Q: The target is a Clostridium cation transporter, possibly just one domain of it.

Target sequence: MNNEEKLELVLEGLNCAGCSAKIEDRVNKLEDVESASINFANKVLTIKFRNLNKKNIIMKDTRSIVNKLEPHVKVLERQKT

Starting antibody Fv, numbered sequentially along each chain: VH: QVQLQQSDAELVKPGASVKISCKASGYTITSYYLHWVKQKPEQGLEWIGYIDPKDGDTKYNEKFKGKATLTADKSSSTAYMQLNSLTSEDSAVYFCKMNPRKYWGQGTTLTVSS VL: DIVMTQSQKFMSTSLGNRVSVTCKASQNNDRGVAWFQQKPGQSPKTLIYSDNSRYSGVPDRFTGSGSGTDFTLTINNVQSEDLAEYFCQQEPPFLLTFGGGTKLEIK

A model of the two together, with the target as the first chain:
Amino acid sequence: MNNEEKLELVLEGLNCAGCSAKIEDRVNKLEDVESASINFANKVLTIKFRNLNKKNIIMKDTRSIVNKLEPHVKVLERQKT
Amino acid sequence: QVQLQQSDAELVKPGASVKISCKASGYTITSYYLHWVKQKPEQGLEWIGYIDPKDGDTKYNEKFKGKATLTADKSSSTAYMQLNSLTSEDSAVYFCKMNPRKYWGQGTTLTVSS
Amino acid sequence: DIVMTQSQKFMSTSLGNRVSVTCKASQNNDRGVAWFQQKPGQSPKTLIYSDNSRYSGVPDRFTGSGSGTDFTLTINNVQSEDLAEYFCQQEPPFLLTFGGGTKLEIK
Repeated sequence: MNNEEKLELVLEGLNCAGCSAKIEDRVNKLEDVESASINFANKVLTIKFRNLNKKNIIMKDTRSIVNKLEPHVKVLERQKT
Repeated sequence: QVQLQQSDAELVKPGASVKISCKASGYTITSYYLHWVKQKPEQGLEWIGYIDPKDGDTKYNEKFKGKATLTADKSSSTAYMQLNSLTSEDSAVYFCKMNPRKYWGQGTTLTVSS
Repeated sequence: DIVMTQSQKFMSTSLGNRVSVTCKASQNNDRGVAWFQQKPGQSPKTLIYSDNSRYSGVPDRFTGSGSGTDFTLTINNVQSEDLAEYFCQQEPPFLLTFGGGTKLEIK
């Protein structure tokens, strides 16, 4: 229950709500992802997952999804505050 | 409870086509990909391809391009695989499989007899 | 493309023993594996996903381990109902790649 991890990615250049929904849907279908949602107002994709060892593969697959669907969007890991 | 119910066994002649169904229940079919897998007796599992029932997007193992065609009808919560130009090499058990949640259908035995 | 290899096609053991089924990926793509059990005449049943996560209802005597290219399914305290074939699988993005399987005999 307490092993939930979170990854926040800024999707710079995302300007299409339909594209946002498609990215969200594809990321939610990844093997190691518990849930994913995009806040279209601030362009932040939040990904919840359990296994910290899978952070890099989740990031790689998410970049691949975004690049295929929206080639001009940059995927940046949100810095901790 | 999640369930993938496949159509009954088929006995067909070489050169014919067959359409195998996979009906989903216990979840919303558009939430996950459906994969199709082939298993010949005493052989391993071969991935055929997937369909996203939400929008009909497909991807095929190169080996099965032209052999298999994947479709889905989200209103009936049913996915389909059509196999064309059947030969004895197509005789196998075929499974649908939900991913990423990894549920399997019960399998459909296809026998192609000369 | 990734090839998943299960080098042992057959393994034989006795009740109560510990066995290890191995699976090797042809290259490290930073992906984990899933493990399936298939009893004669049945469809595969999911045991393990994401390397070491047990599916609901899977006995804790089944454990998954390994990383990189080398993965192991360990069965502790083998029971008679464990007579089955065991397959590993990787999922490169939205693909499925299966190992050749390992048949466990119990004697």

All structures and binding effects here are model predictions, so experiments might show something different.

The first trial swaps light-chain Arg31 to Tyr in CDR-L1. The arginine lies against target Ile57 and salt-bridges Asp61. In the model, does this tighten or loosen the complex?

A: It loosens the modelled complex greatly, leaving no reliable pose. With the rest of this loop unchanged, the salt bridge may be hard to spare.

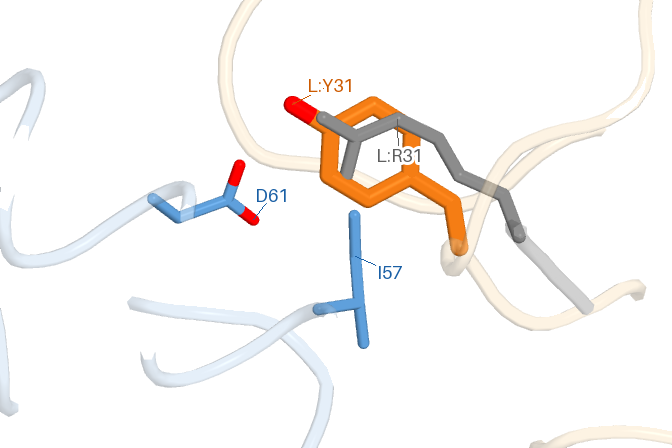
Light-chain Arg31 to Tyr, overlaid on the parent's pose near target Ile57 and Asp61, with the old side chain gray, the new orange and target residues blue. Only one of the repeated predictions is pictured each time, with dashes for its possible hydrogen bonds; the discussion ignores those that don't recur across predictions.

Q: Heavy-chain Tyr33, in CDR-H1, rests against target Lys29. Does swapping Tyr33 to Leu outperform the parent in predicted binding?

A: Yes, and it becomes the parent. Leucine keeps that contact, perhaps fitting the lysine's hydrocarbon stem better than a bulky ring does.

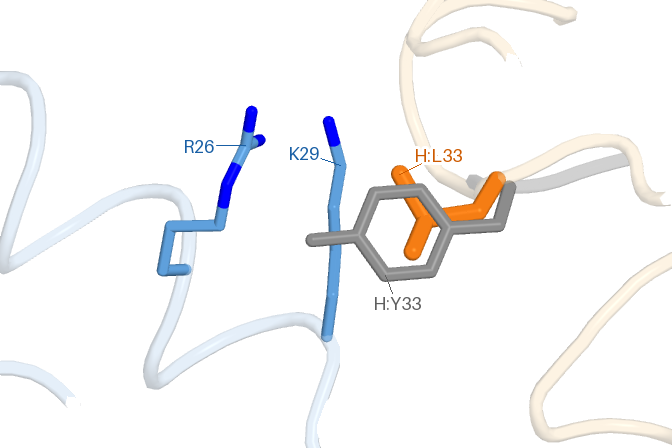
Heavy-chain Tyr33 to Leu, with target Arg26 and Lys29.

Q: Light-chain Phe94, in CDR-L3, contacts target Arg26 and Ile65. Does Phe94 to Tyr push predicted affinity up or down?

A: Far down, and the model cannot place the antibody confidently. The added hydroxyl probably suits this largely nonpolar contact poorly.

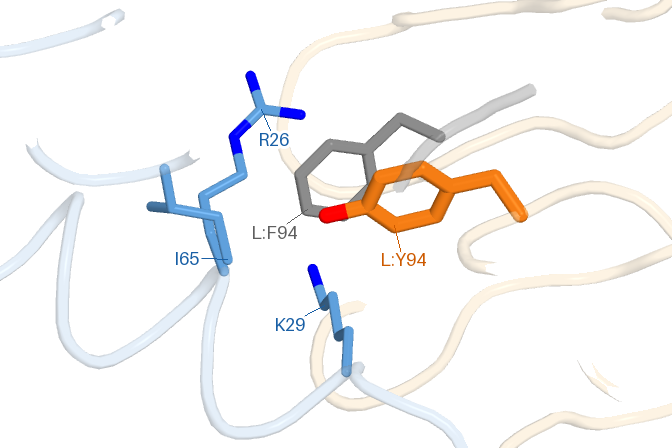
Light-chain Phe94 to Tyr, with target Arg26, Lys29 and Ile65.

Q: Next door, light-chain Pro93 sits against target Asp61. How is modelled binding affected by Pro93 to His?

A: Negatively. Histidine hydrogen-bonds to target Ser64, but that apparently does not repay the lost packing on Asp61.

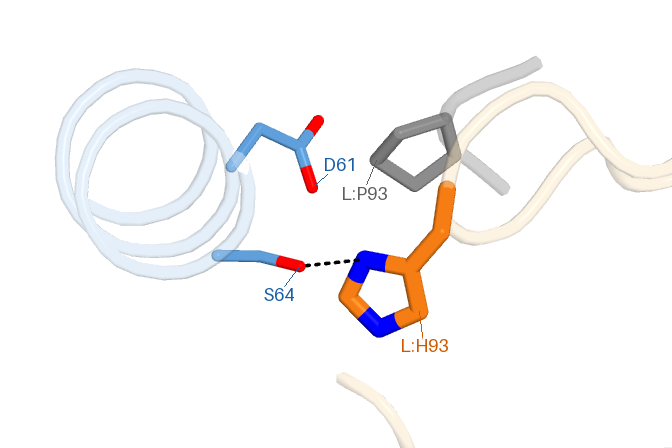
Light-chain Pro93 to His, with target Asp61 and Ser64.

Q: Heavy-chain Pro100, in CDR-H3, nestles against target Lys29, Leu30 and Glu31. Does Pro100 to Lys tighten or loosen the modelled complex?

A: It tightens it and is carried forward. Lysine keeps those contacts and hydrogen-bonds to the backbone of target Asn28 and Val33, while heavy-chain Asn99 bonds to the Lys29 backbone. An amine suits the carbonyls around a helix end, which probably outweighs losses elsewhere, including heavy-chain Asp52's salt bridge to target Arg26.

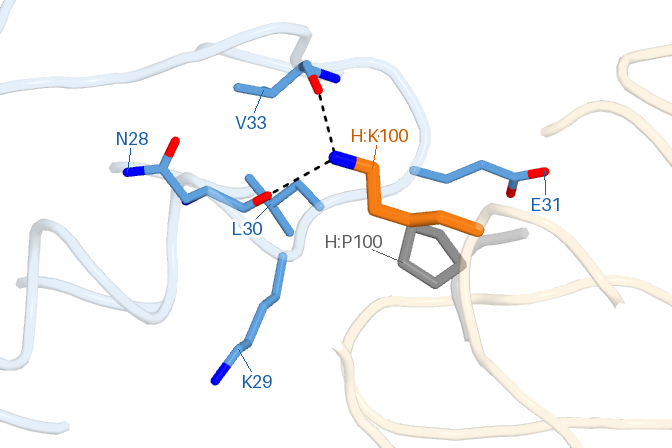
Heavy-chain Pro100 to Lys, with target Asn28 to Glu31 and Val33.

Q: The next trial combines heavy-chain Lys100 to Tyr with light-chain Gly32 to Gln and Phe94 to Gln. Lys100 holds those backbone bonds, Gly32 in CDR-L1 grazes target Lys54, and Phe94 contacts target Leu30. Is the variant predicted to outperform the parent?

A: No, it underperforms badly, with no dependable pose. Losing both the amine and the nonpolar ring could explain it, though the swaps cannot be separated.

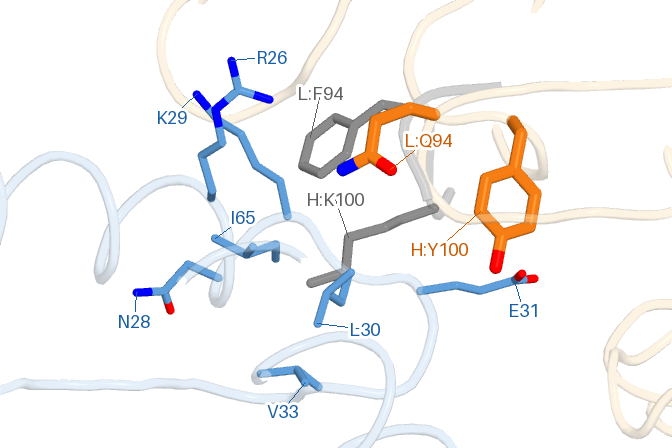
Heavy-chain Lys100 to Tyr and light-chain Phe94 to Gln, overlaid on the parent's pose near target Asn28, Leu30, Val33 and Ile65.

Q: Heavy-chain Leu33 leans on target Lys29, and heavy-chain Lys54, in CDR-H2, salt-bridges target Asp25. Do Leu33 to Gln and Lys54 to Phe move predicted affinity up or down?

A: Down. Glutamine only brushes target Arg26 and Lys29, while phenylalanine lies against Lys22 and Asp25. Heavy-chain Asp52 regains Arg26, but the lost packing and charge pair may matter more.

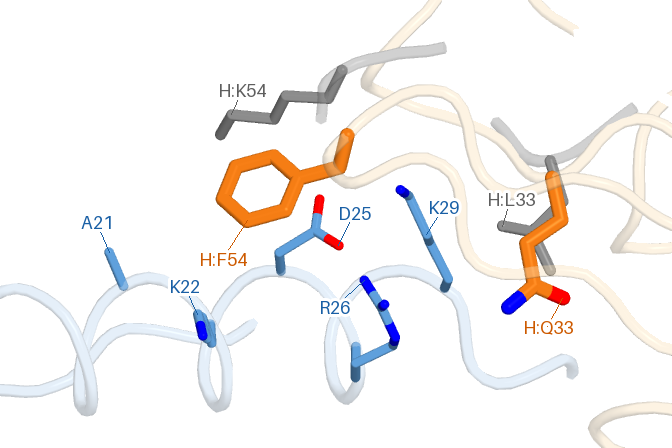
Heavy-chain Leu33 to Gln and Lys54 to Phe, with target Lys22, Asp25, Arg26 and Lys29.

Q: Heavy-chain Asp57, in CDR-H2, has no stable contact in this parent, and light-chain Pro93 still meets target Asp61. How is computed binding affected by Asp57 to Glu with Pro93 to Leu?

A: Positively, so both enter the parent. Glutamate salt-bridges target Arg26 and Lys68, plausibly thanks to its longer reach, and leucine keeps the packing on Asp61. Either or both could be responsible.

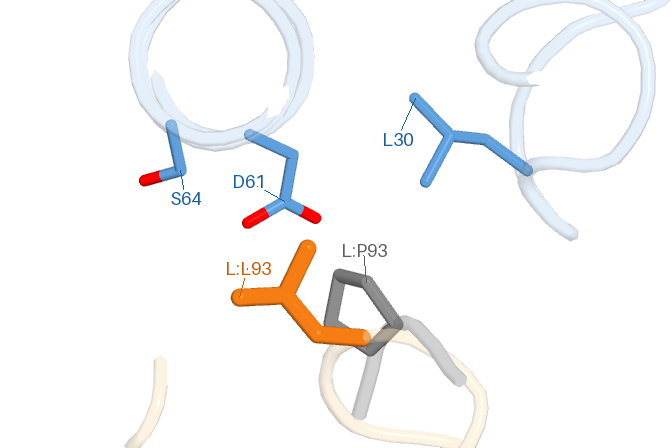
Light-chain Pro93 to Leu, with target Leu30, Asp61 and Ser64.

Q: In CDR-H1, heavy-chain Tyr32 skims target Lys29 while Leu33 presses on it. Do Tyr32 to Lys and Leu33 to Tyr tighten or loosen the predicted complex?

A: They loosen it. The lysine remains marginal, and the tyrosine contacts target Lys29 and hydrogen-bonds to Arg26. Extra positive charge may be unwelcome beside this basic patch, or the ring may fit less well.

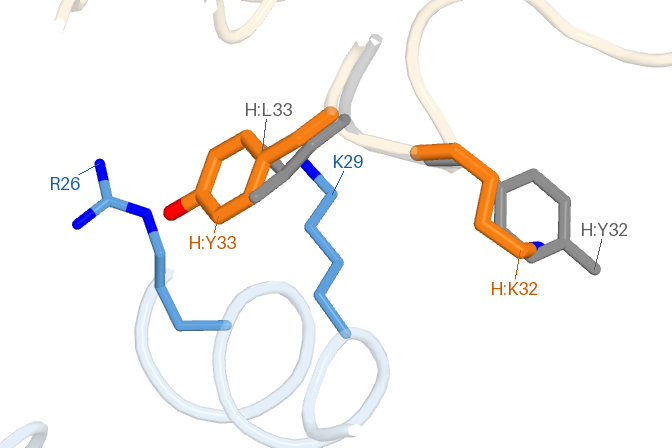
Heavy-chain Tyr32 to Lys and Leu33 to Tyr, with target Arg26 and Lys29.

Q: Does heavy-chain Leu33 to Tyr alone, at that same Lys29 contact, outperform the parent in modelled binding?

A: No, it underperforms. Tyrosine still meets target Lys29, but light-chain Asp30 loses contact with target Ile57. This supports a preference for the smaller leucine.

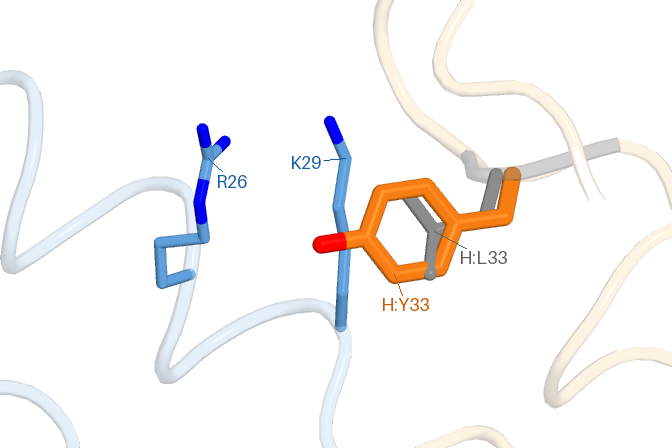
Heavy-chain Leu33 to Tyr, with target Arg26 and Lys29.

Q: Now take heavy-chain Tyr32 to Asp and Lys100 to Tyr, plus light-chain Leu93 to Lys. Tyr32 grazes target Lys29, Lys100 bonds to the Asn28, Glu31 and Val33 region, and Leu93 rests on Asp61. Does expected affinity go up or down?

A: Sharply down. The aspartate hardly engages, and the tyrosine retains only packing on target Glu31. The new lysine contacts target Leu30 and Asp61 and hydrogen-bonds to Ser64, while other light-chain contacts reshuffle. The lost backbone bonds are a plausible contributor.

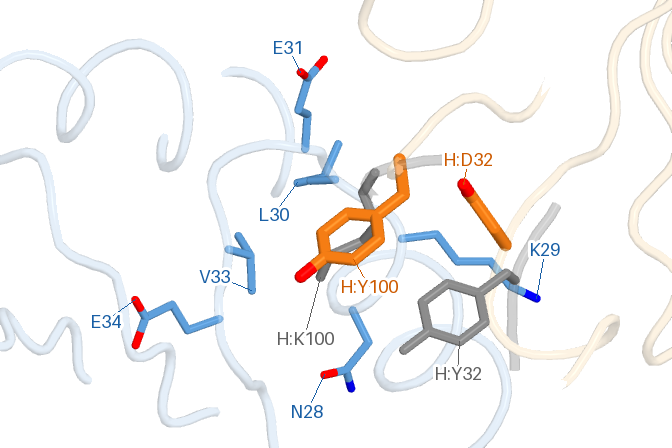
Heavy-chain Tyr32 to Asp and Lys100 to Tyr, with target Asn28 to Glu31, Val33 and Glu34.

Q: How is predicted binding affected by heavy-chain Lys100 to Gln alone, where the lysine bonds to the backbone of target Asn28 and Val33?

A: Negatively. Glutamine only skims target Lys29, Leu30 and Glu31. A shorter, neutral side chain seemingly cannot replace the amine.

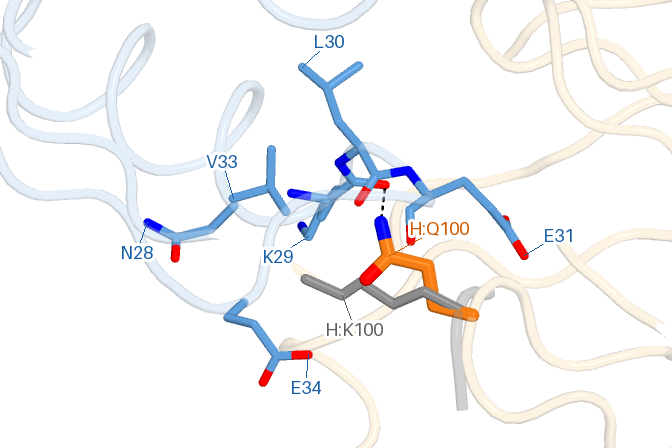
Heavy-chain Lys100 to Gln, with target Asn28 to Glu31, Val33 and Glu34.

Q: Heavy-chain Asn99 bonds to the target's Lys29 backbone, light-chain Ser53 in CDR-L2 brushes target Arg50, and light-chain Leu93 contacts target Asp61. Do Asn99 to Gln, Ser53 to Gly and Leu93 to Tyr tighten or loosen the computed complex?

A: They loosen it. Glutamine keeps the bond, glycine stays peripheral, and tyrosine shifts to target Leu30 and Ile65. CDR-L2 gains bonds to target Arg50, while light-chain Asp30 leaves Ile57. These mixed changes offer no clear explanation.

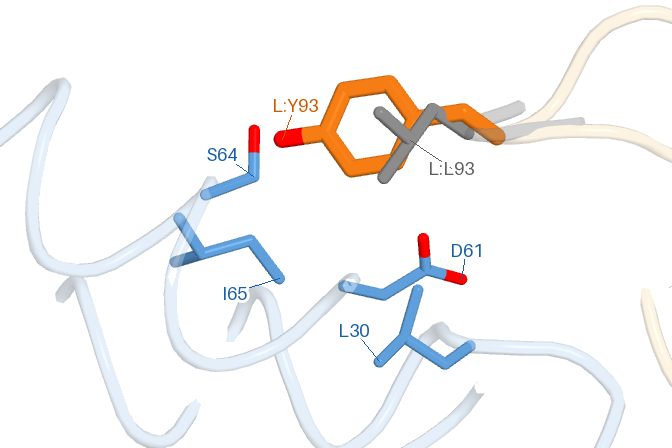
Light-chain Leu93 to Tyr, with target Leu30, Asp61, Ser64 and Ile65.

Q: Consider heavy-chain Asn99 to Val with light-chain Phe94 to Trp. Asn99 has its backbone bond, and Phe94 sits against target Arg26, Lys29 and Leu30. Is this predicted to outperform the parent?

A: No, it underperforms. Valine loses the bond and just grazes target Glu31, while tryptophan contacts Arg26, Leu30 and Ile65. The missing bond or the larger ring could be the cost.

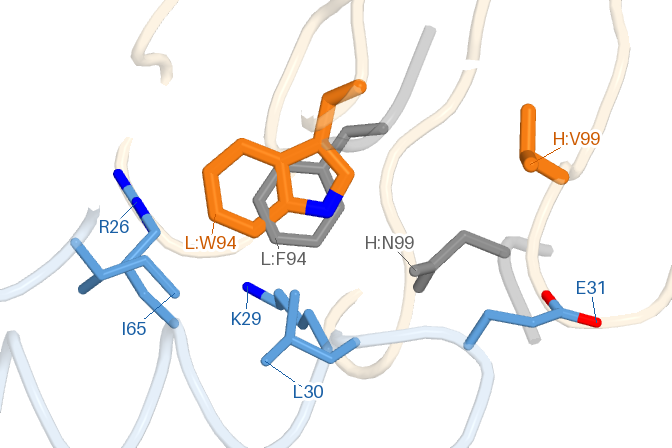
Heavy-chain Asn99 to Val and light-chain Phe94 to Trp, with target Arg26, Lys29, Leu30, Glu31 and Ile65.

Q: With heavy-chain Tyr32 skimming target Lys29 and light-chain Phe94 in that same patch, do Tyr32 to Ile and Phe94 to Met send predicted affinity up or down?

A: Far down. Both replacements touch the same residues as before, so the contacts do not explain it. Aromatic shape may matter at either position.

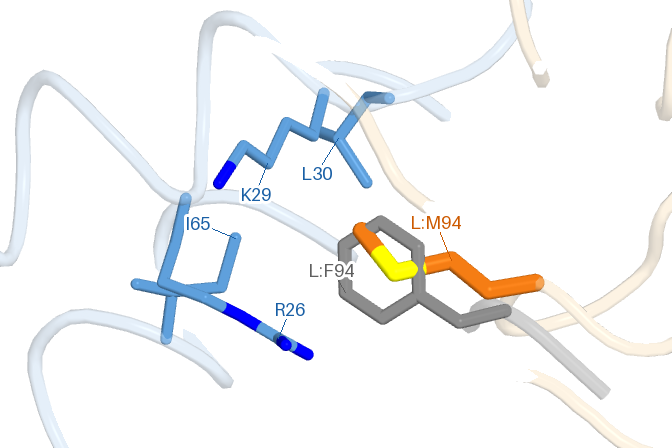
Light-chain Phe94 to Met, with target Arg26, Lys29, Leu30 and Ile65.

Q: In CDR-L1, light-chain Asp30 contacts target Ile57, Arg31 contacts Ile57 and salt-bridges Asp61, and Gly32 grazes target Asp32 and Lys54. How is modelled binding affected by Asp30 to Gly, Arg31 to Tyr and Gly32 to Ser?

A: Positively, and all three are kept. Glycine makes little contact, tyrosine lies against target Ile57 and Asp61 and hydrogen-bonds to the latter, and serine bonds to target Asp32 and Lys54. Tyrosine alone fares much worse in the first trial, so its value appears to depend on these neighbours or the intervening swaps.

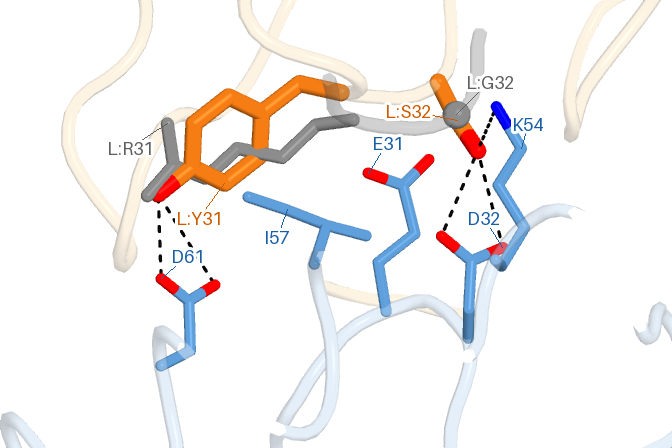
Light-chain Arg31 to Tyr and Gly32 to Ser, with target Glu31, Asp32, Lys54, Ile57 and Asp61.

Q: Which design is best overall?

A: That last variant, predicted to bind far better than the start, with a confidently modelled interface. It carries heavy-chain Leu33, Glu57 and Lys100, and light-chain Gly30, Tyr31, Ser32 and Leu93.

Final sequence: VH: QVQLQQSDAELVKPGASVKISCKASGYTITSYLLHWVKQKPEQGLEWIGYIDPKDGETKYNEKFKGKATLTADKSSSTAYMQLNSLTSEDSAVYFCKMNKRKYWGQGTTLTVSS VL: DIVMTQSQKFMSTSLGNRVSVTCKASQNNGYSVAWFQQKPGQSPKTLIYSDNSRYSGVPDRFTGSGSGTDFTLTINNVQSEDLAEYFCQQEPLFLLTFGGGTKLEIK

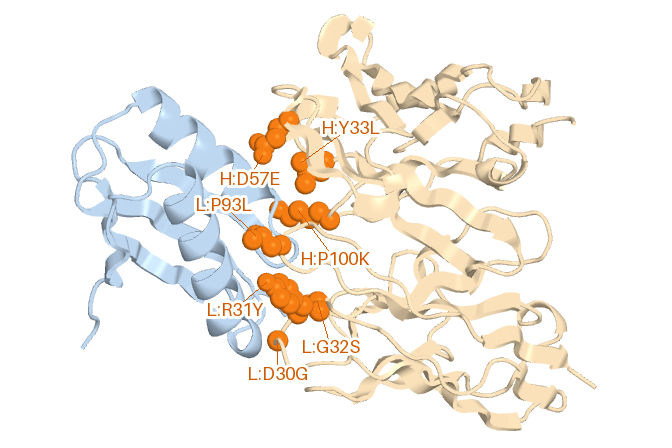
The final complex, with target pale blue, binder pale orange and side chains differing from the start as orange spheres.

Q: What does this target want from a binder?

A: The predictions favor heavy-chain leucine at 33 against target Lys29, and lysine at 100, alongside Asn99, bonding to the target backbone. Acidic heavy-chain residues at 52, 55 and 57 meet the target's basic patch of Lys22, Arg26, Lys29 and Lys68, while heavy-chain Lys54 and Lys102 pair with target Asp25 and Glu31.

On the light chain, they favor phenylalanine at 94 against target Leu30 and Ile65, with leucine beside it at 93. Tyr31 belongs with Gly30 and Ser32, a set supported only together, and light-chain Asp51 pairs with target Lys54.

They argue against tyrosine at heavy-chain 33, losing the amine at heavy-chain 100, replacing light-chain Phe94, and giving up packing at light-chain 93 for a hydrogen bond.